The binder, a nanobody, covers a helix, a neighbouring strand and the adjoining loops of its target, an IraD/Gp25-like domain-containing protein from Persephonella hydrogeniphila. Every structure and every verdict on binding here comes from computation, with nothing measured.

Target sequence: MMLKTEFQNLLEDINQSIDVILFTRKGEKIFEPEFGCGIWELLDRGIEQVPVLIASVYDALNKWEKRIRVDKVKINSFEPNTGQVSIEIYYTMRNNNERGIYRGNLS

Starting nanobody: QVQLVESGGGVVQTGDSLMLSCTVSGHVFSISISGWFRQTPRKQREFVAAILRSGLVEIYGNSVKGRFTVSRDNAKNMVYLRMNSLKPEDTAVYFCAVFQLSGSFASRKVISTYWGQGTQVTVSS

Backbone model:
Amino acid sequence: MMLKTEFQNLLEDINQSIDVILFTRKGEKIFEPEFGCGIWELLDRGIEQVPVLIASVYDALNKWEKRIRVDKVKINSFEPNTGQVSIEIYYTMRNNNERGIYRGNLS
Amino acid sequence: QVQLVESGGGVVQTGDSLMLSCTVSGHVFSISISGWFRQTPRKQREFVAAILRSGLVEIYGNSVKGRFTVSRDNAKNMVYLRMNSLKPEDTAVYFCAVFQLSGSFASRKVISTYWGQGTQVTVSS
């Protein structure tokens, strides 16, 4: 019998959590309205809001996913008018210092 | 006050690489974003790339995806844009910018913005 390792379960859970954090608009969870990412509130704004976009992704992860240290975030494409975003997040798990990578696309 | 001076622009051929530099002087907040924008006579200023002061977060405009890399050297107070696989449509005046941000997680706002003078990049066919 082969059991899924505790590490593999943790990695999958963290990546699912990151995905939910980034793809949930604030206010979408009725009983937890501050949960989520502020990126959705910025998508229809002008290009001058790009700096706040960067900060919003970092802030959301730091607030809602405490099990990791974020090592690097790369937003590989961003079109302000359409809100299309391709994101890679490199992180280190705080409990065991192992590294993980999240990849996602918003549209 | 923050002062920005771009350098490294010039005339290059399609397919070439070029690196732009931005010297940042003055007091910059620990929470700040440095970025590159470009302007042609016929269009609004277009976002190119930006990087958090810590270097941890980079973002790229869709038109430059995979071709450009933003970086910084805080010891030298420099921000860089490496441009590879240049195309004629990359021809523009490139501006360095610094955005200083306020405060708390729930209420990030840009409280000051600084722009450089711009450097011309021309990509010949």
């Amino acid at each position: 019998m082969m059991l899924k390792t505790e590490f593999q379960n943790l990695l999958e859970d963290i990546n699912q959590s990151i995905d939910v954090i980034l793809f949930t608009r604030k206010g979408e969870k009725i009983f937890e309205p501050e949960f989520g990412c502020g990126i959705w509130e910025l998508l229809d704004r002008g290009i001058e809001q790009v700096p706040v976009l960067i900060a919003s992704v970092y802030d959301a992860l730091n607030k809602w996913e405490k099990r990791i240290r974020v090592d690097k975030v790369k937003i590989n494409s961003f079109e302000p008018n359409t809100g299309q975003v391709s994101i890679e997040i490199y992180y280190t798990m705080r409990n065991n210092n192992e590294r993980g990578i999240y990849r996602g696309n918003l549209s | 006050q923050v002062q920005l001076v771009e350098s490294g622009g010039g005339v290059v051929q399609t397919g070439d690489s070029l690196m732009l530099s931005c010297t940042v002087s003055g007091h910059v907040f620990s929470i700040s974003i440095s970025g590159w924008f470009r302007q042609t006579p016929r269009k609004q200023r277009e976002f190119v790339a930006a990087i958090l002061r810590s270097g941890l977060v980079e973002i790229y405009g869709n038109s430059v995806k995979g071709r450009f890399t933003v970086s910084r050297d805080n010891a030298k107070n420099m921000v860089y844009l490496r441009m590879n696989s240049l195309k004629p449509e990359d021809t523009a005046v490139y501006f360095c910018a610094v955005f200083q941000l306020s405060g708390s997680f729930a209420s990030r706002k840009v409280i000051s913005t600084y722009w450089g003078q711009g450097t011309q990049v021309t990509v010949s066919s």

Residues are numbered sequentially along each chain, without an antibody numbering scheme. Each step edits the incumbent, the best design so far, and is compared with it. Edits always refer to the binder.

Q: Does p.Val57Leu/p.Glu58Gln strengthen or weaken the predicted complex? In CDR2, Val57 rests against target Ile54, Tyr58 and Val73. Glu58 forms a salt bridge with target Lys72 and backbone hydrogen bonds with target Val73 and Ile75.

A: It weakens it greatly, leaving no reliable model of the complex. Neutral glutamine cannot form the salt bridge, and leucine favors a strand less than valine does, so either edit could contribute.

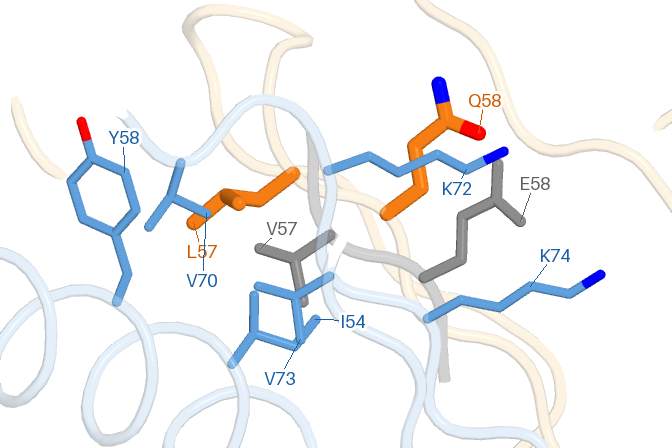
Edits p.Val57Leu/p.Glu58Gln near target Tyr58, Lys72 and Val73, with old side chains gray, new ones orange and target residues blue. Each close-up shows one of several predicted models, with close polar atoms joined by dashes; the discussion ignores those that don't recur across predictions.

Q: Is p.Ala50Pro/p.Phe105Ile likely to make the binder stickier? Ala50 in CDR2 grazes target Val50 and Ile54, and Phe105 in CDR3 lies against target Asp59.

A: No, likely less sticky, and its placement becomes uncertain. Proline may distort the base of CDR2, while isoleucine lacks the ring's broad face.

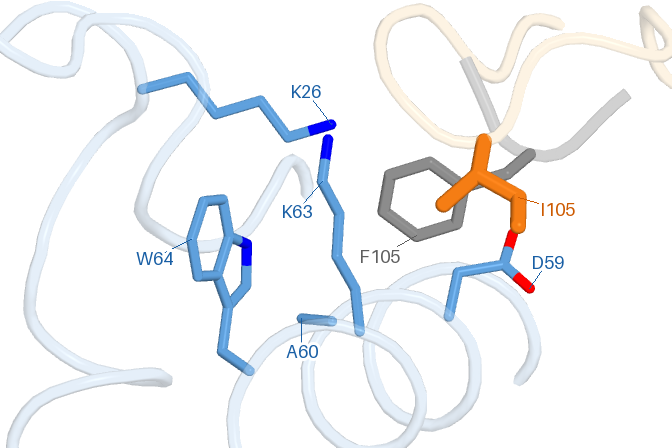
Edit p.Phe105Ile near target Asp59 and Lys63.

Q: What does p.Leu52Tyr/p.Gly55Phe/p.Val57Leu do to affinity? Within CDR2, Leu52 touches target Ile54, Gly55 hydrogen-bonds through its backbone to target Lys72, and Val57 meets target Ile54, Tyr58 and Val73.

A: It lowers predicted affinity sharply, with no dependable pose. Three larger side chains may crowd the loop, and glycine may permit a turn that phenylalanine resists.

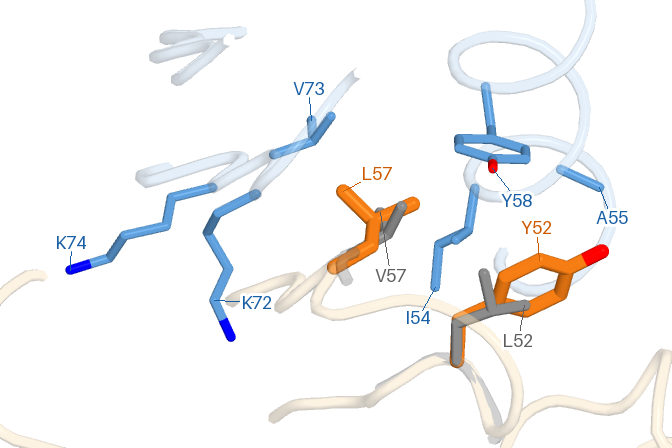
Edits p.Leu52Tyr/p.Val57Leu, overlaid on the incumbent's pose, near target Ile54 and Tyr58.

Q: Does p.Ala50Trp/p.Ile59Val leave affinity intact? Ala50 only brushes target Val50 and Ile54, while Ile59 in CDR2 nestles among target Val50, Leu53, Ile54, Ile75 and Phe78.

A: No, predicted affinity drops steeply and the docking is unresolved. Tryptophan may be too bulky here, and valine would fill less of the hydrophobic pocket.

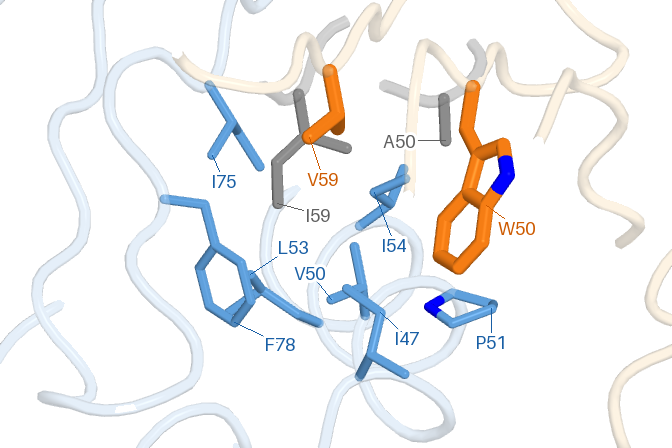
Edits p.Ala50Trp/p.Ile59Val near target Val50, Ile54 and Phe78.

Q: Does p.Gly55Ala/p.Ile59Pro/p.Phe105Val strengthen or weaken the complex? Gly55 bonds to target Lys72, Ile59 occupies that pocket, and Phe105 contacts target Asp59.

A: It is predicted to weaken it, and no trustworthy pose emerges. Proline is a plausible cause, since it suits poorly a stretch that pairs with the target's strand, but the other edits may share the cost.

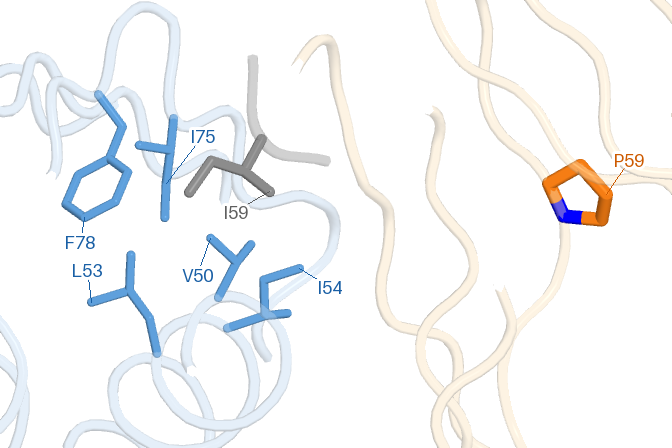
Edit p.Ile59Pro, overlaid on the incumbent's pose, near target Ile54, Ile75 and Phe78.

Q: Is p.Leu52Val/p.Gly55Tyr/p.Leu56Gly likely to make the binder stickier? Leu52 touches target Ile54 and Gly55 bonds to target Lys72. Leu56, also in CDR2, leans on target Tyr58 and pairs its backbone with target Val73.

A: No, likely far less sticky, with no settled placement. Moving the glycine along by one position may reshape the turn, and it removes a side chain that covered the target's tyrosine.

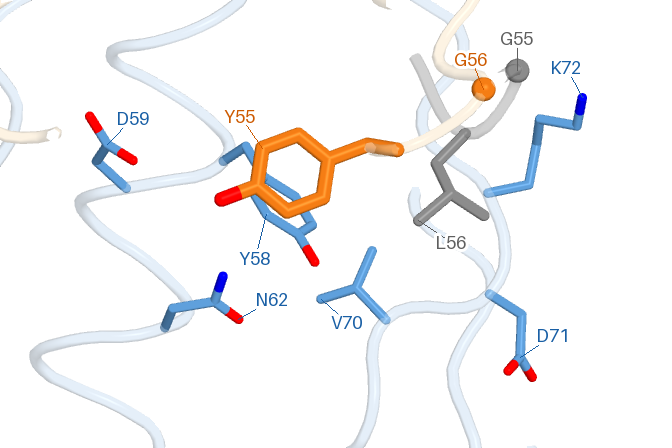
Edits p.Gly55Tyr/p.Leu56Gly, overlaid on the incumbent's pose, near target Tyr58 and Lys72.

Q: What does p.Leu52Phe/p.Phe105Trp do to affinity? Leu52 sits against target Ile54, and Phe105 against target Asp59.

A: It lowers predicted affinity greatly, and the complex cannot be modelled reliably. Both edits stay hydrophobic but add bulk, so shape may be the difficulty at either site.

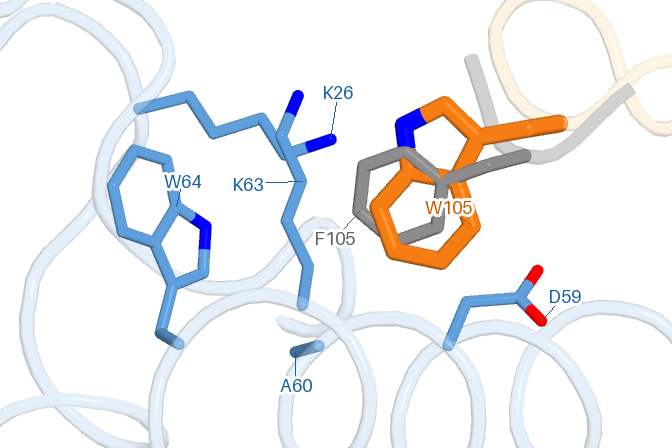
Edit p.Phe105Trp near target Asp59, Lys63 and Trp64.

Q: Does p.Leu56Asn/p.Leu101Ser leave affinity intact? Leu56 covers target Tyr58 and bonds to the backbone of target Val73, while Leu101 in CDR3 skims target Pro51 and Ala55.

A: No, predicted affinity falls a long way and the pose is in doubt. Two greasy side chains become polar, probably a poor match for these largely nonpolar partners.

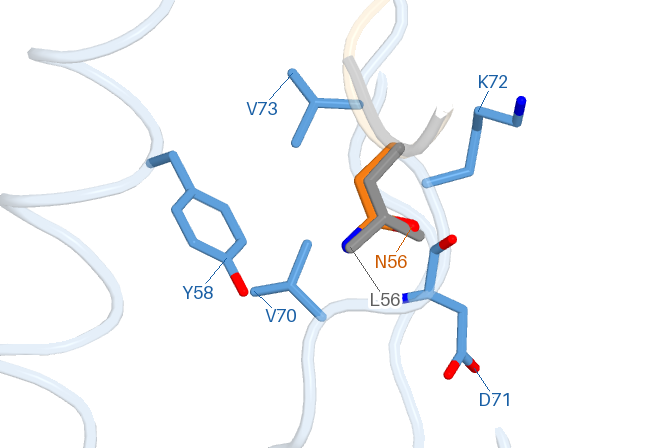
Edit p.Leu56Asn, overlaid on the incumbent's pose, near target Tyr58 and Val73.

Q: Does p.Leu52Ser/p.Val110Ala strengthen or weaken the complex? Leu52 contacts target Ile54, and Val110 in CDR3 contacts target Pro51.

A: It does neither appreciably in the prediction, so the starting design remains the incumbent. Ser52 only grazes target Ile54, and Ala110 has no lasting partner. Target Ile47 gains binder Trp115 and loses binder Phe47, while binder Val57 and Ile59 lose target Tyr58 and Val50, respectively. Neither original side chain appears essential.

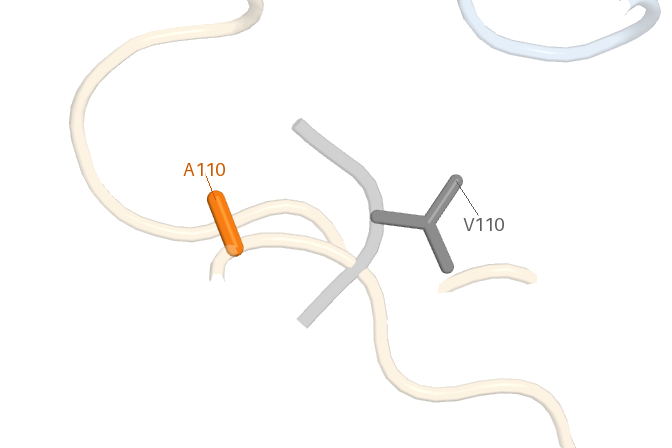
Edit p.Val110Ala, with the old binder overlaid on the new pose and no target residue close enough to draw.

Q: Is p.Ile33Val/p.Leu56Ile likely to make the binder stickier? Ile33 in CDR1 rests on target Pro51 and Ile54. Leu56 touches target Tyr58 and pairs with target Val73.

A: Yes, likely stickier, and this becomes the incumbent. Both new residues keep those contacts, and Ile56 adds target Lys72, although binder Tyr60 and Lys65 let go of target Asn76. Isoleucine branches close to the backbone and favors strands, which may steady the pairing, but its share cannot be separated from that of Val33.

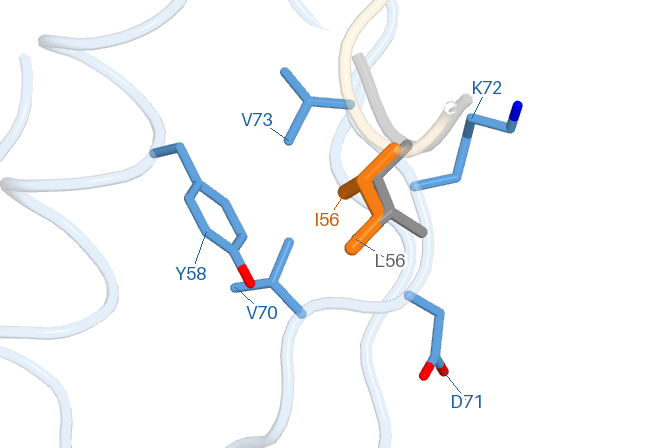
Edit p.Leu56Ile near target Tyr58, Lys72 and Val73.

Q: What does p.Ile56Leu/p.Val57Arg do to affinity? Ile56 contacts target Tyr58, Lys72 and the backbone of Val73, and Val57 sits among target Ile54, Tyr58 and Val73.

A: It lowers predicted affinity sharply, leaving no credible pose. The starting design docked with Leu56, so suspicion falls mainly on arginine, which brings a long, charged side chain to a hydrophobic site.

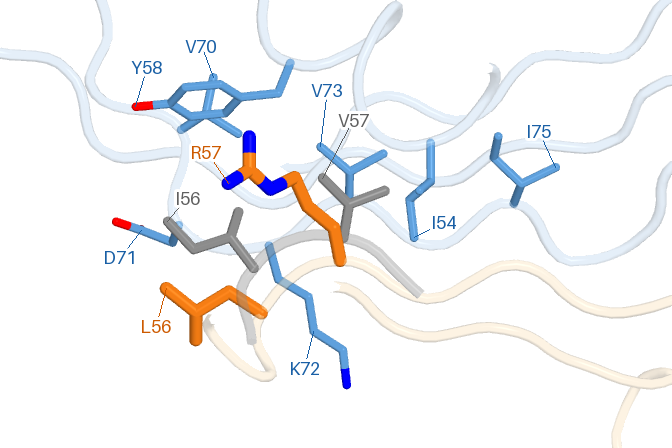
Edits p.Ile56Leu/p.Val57Arg near target Ile54, Tyr58 and Val73.

Q: Does p.Glu58Trp/p.Ile59Tyr/p.Leu101Met leave affinity intact? Glu58 holds target Lys72 and the backbone of target Val73 and Ile75. Ile59 meets target Val50, Ile54, Ile75 and Phe78, and Leu101 now rests on target Pro51.

A: No, predicted affinity drops heavily and the placement is unreliable. The salt bridge is no longer possible, and tyrosine may overfill the pocket. Methionine's effect cannot be told apart.

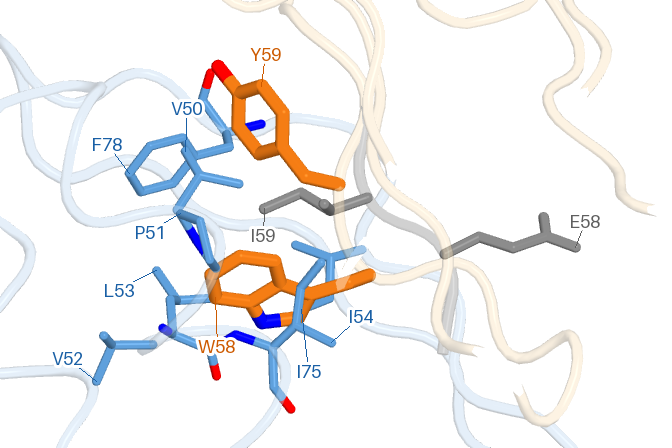
Edits p.Glu58Trp/p.Ile59Tyr, overlaid on the incumbent's pose, near target Ile54, Ile75 and Phe78.

Q: Does p.Phe99Leu/p.Val110Ile strengthen or weaken the complex? Both of these CDR3 residues press on target Pro51.

A: It weakens the predicted complex. Leu99 keeps target Pro51, but Ile110 moves to target Gln49 and Val52. Binder Phe37 and Ala50 gain the proline as Leu101 loses it, and binder Leu52 reaches target Ala55. Framework residues Tyr60 and Asn62 lose their backbone bonds to target Phe78, suggesting that the binder shifts at the expense of its pairing.

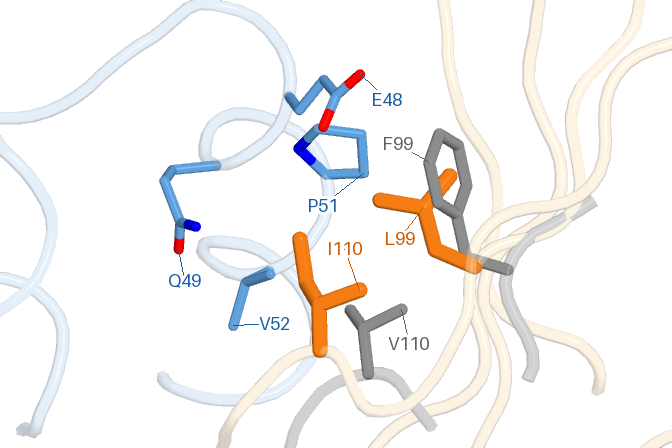
Edits p.Phe99Leu/p.Val110Ile near target Gln49, Pro51 and Val52.

Q: Is p.Arg53Tyr/p.Ser54Asn/p.Lys109Arg likely to make the binder stickier? Arg53 and Ser54 in CDR2 have no consistent target partner, and Lys109 in CDR3 brushes target Val52.

A: Yes, likely stickier, and all three edits enter the incumbent. Asn54 hydrogen-bonds to target Tyr58, Tyr53 grazes the same residue, and binder Ile56 gains target Val70. Arg109 still only brushes target Val52. Asparagine's longer reach to a polar partner plausibly helps.

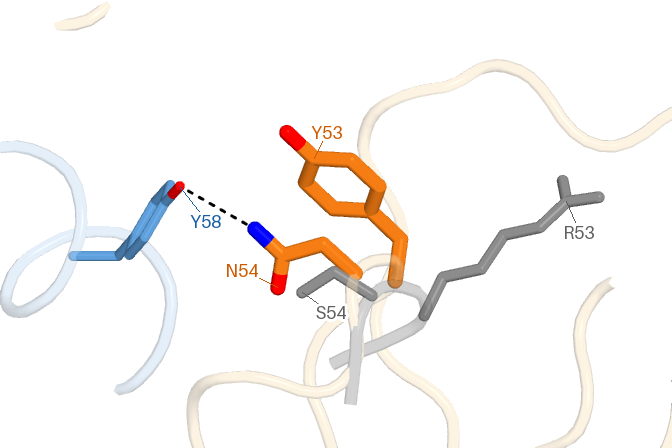
Edits p.Arg53Tyr/p.Ser54Asn near target Tyr58.

Q: What does p.Ile59Pro/p.Phe99Leu/p.Val110Leu do to affinity? Ile59 fills the pocket beside target Ile75 and Phe78, while Phe99 and Val110 touch target Pro51.

A: It lowers predicted affinity greatly, with no convincing pose. Proline may again disturb the paired strand, though the CDR3 edits could add to the loss.

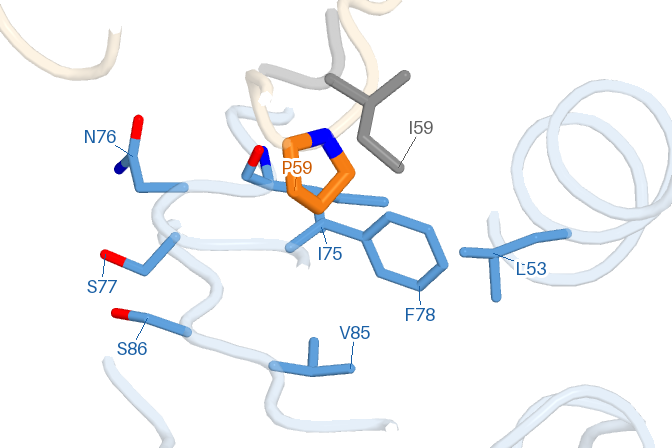
Edit p.Ile59Pro, overlaid on the incumbent's pose, near target Leu53, Ile75 and Phe78.

Q: Does p.Ala50Ile/p.Ile56Val/p.Ala106Val leave affinity intact? Ala50 skims target Val50 and Ile54. Ile56 contacts target Tyr58, Val70, Lys72 and the backbone of Val73, and Ala106 in CDR3 grazes target Glu34.

A: No, predicted affinity drops. Ile50 sits more firmly on both partners and Val56 keeps its contacts, while Val106 has none and binder Phe37 loses target Ile47. These modest changes do not clearly explain the decline.

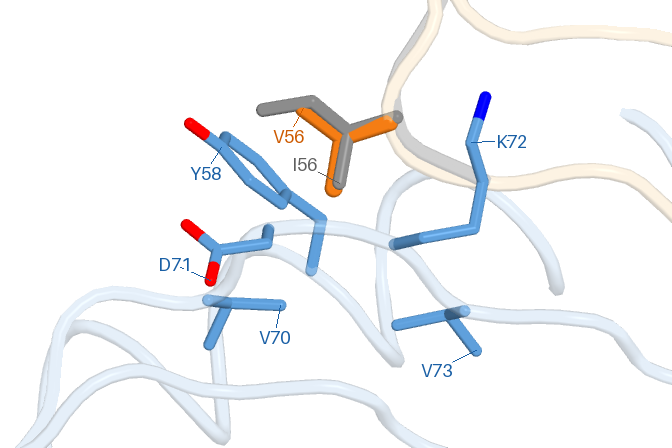
Edit p.Ile56Val near target Tyr58, Val70 and Lys72.

Q: Does p.Tyr53Arg/p.Asn54Ser strengthen or weaken the complex? Tyr53 lightly touches target Tyr58, and Asn54 hydrogen-bonds to it.

A: It weakens the predicted complex. Both restored residues lose touch with the target, and binder Ile56 loses target Val70, although binder Leu101 gains target Val52. Because Arg109 stays, this step shows that Tyr53 and Asn54 help as a pair, without revealing which matters more.

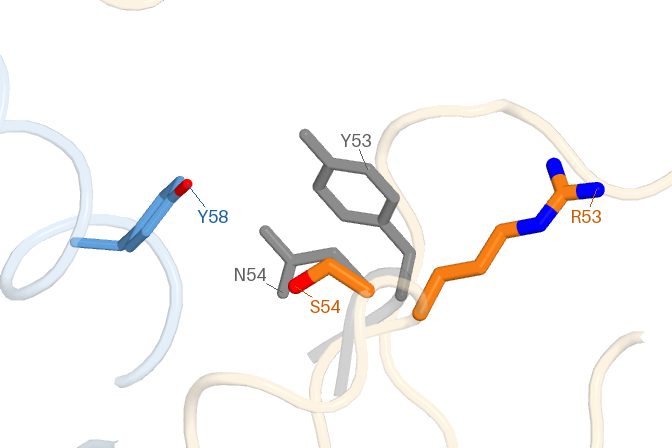
Edits p.Tyr53Arg/p.Asn54Ser near target Tyr58.

Q: Is p.Val28Ile/p.Val110Ile likely to make the binder stickier? Val28 in CDR1 makes no regular contact, and Val110 rests on target Pro51.

A: Yes, likely stickier, giving a new incumbent. Ile28 stays off the target and Ile110 keeps target Pro51. Binder Leu52 gains target Ala55, and binder Asn62 hydrogen-bonds to target Glu79. A subtle reseating may be responsible, with neither edit isolated. Ile110 fared worse alongside Leu99, so its value may depend on its neighbours.

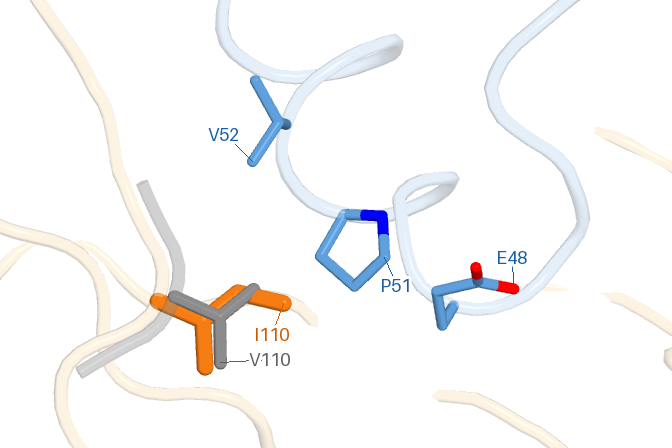
Edit p.Val110Ile near target Pro51 and Val52.

Q: What does p.Val57Leu/p.Ile59Asn do to affinity? Val57 touches target Ile54, Tyr58 and Val73, and Ile59 touches target Val50, Ile54, Ile75 and Phe78.

A: It lowers predicted affinity sharply. Leu57 adds the target's Val57 and Ile75 to its partners, but Asn59 keeps only target Ile54 and Ile75. Binder Tyr60 and Asn62 lose their backbone bonds to target Phe78, and binder Leu52 loses target Ala55. A polar amide in the hydrophobic pocket is a likely cause, though every variant with Leu57 also fares badly.

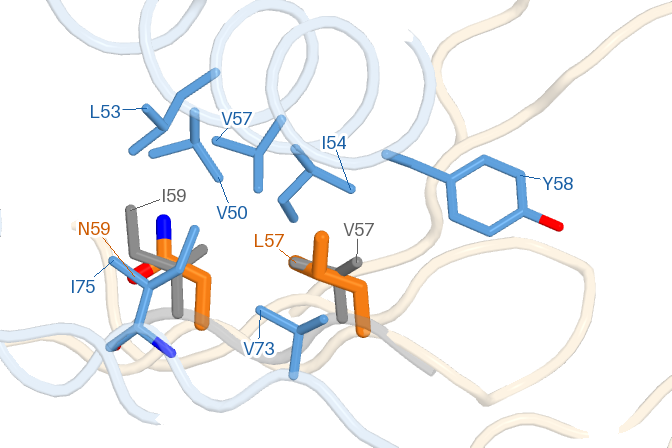
Edits p.Val57Leu/p.Ile59Asn near target Ile54, Val73, Ile75 and Phe78.

The best design overall carries p.Val28Ile/p.Ile33Val/p.Arg53Tyr/p.Ser54Asn/p.Leu56Ile/p.Lys109Arg/p.Val110Ile. It is predicted to bind far better than the start, with a confidently modelled interface.

Final sequence: QVQLVESGGGVVQTGDSLMLSCTVSGHIFSISVSGWFRQTPRKQREFVAAILYNGIVEIYGNSVKGRFTVSRDNAKNMVYLRMNSLKPEDTAVYFCAVFQLSGSFASRRIISTYWGQGTQVTVSS

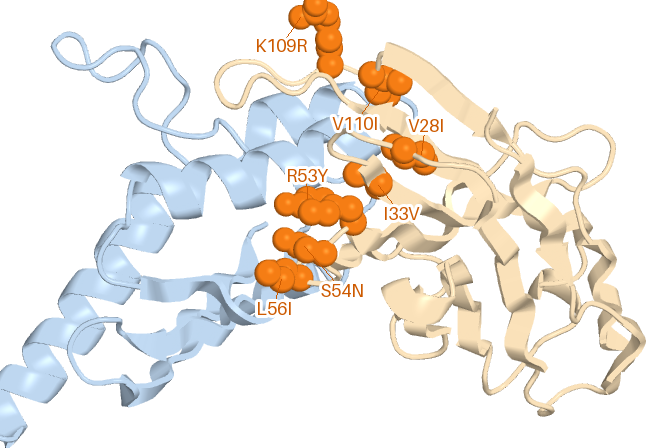
The whole final complex, with the target pale blue, the binder pale orange and the changed side chains as orange spheres.

The predictions favor a binder whose CDR2 and adjoining framework, at positions 56, 58, 60 and 62, pair by backbone hydrogen bonds with target Val73, Ile75 and Phe78. Along this stretch they favor branched hydrophobic side chains: Ile56 and Val57 against target Tyr58, and Ile59 in the pocket formed by target Val50, Ile54, Ile75 and Phe78. Binder Gly55 and the acidic Glu58 engage target Lys72, while binder Tyr53 and Asn54 together add a hold on target Tyr58.

On the helix, the favored design surrounds target Pro51 with the nonpolar Val33, Phe99, Leu101 and Ile110, and meets target Asp59 with Phe105 and a salt bridge from Arg108.

The predictions disfavor variants with proline at binder position 50 or 59, aromatic rings at 50, 52, 55, 58 or 59, polar or charged residues at 56, 57 or 59, or no acid at 58. These edits all come in combinations, so each warning is provisional. The modelled gains come from conservative hydrophobic swaps and new contacts at the rim, with the paired strand kept in place.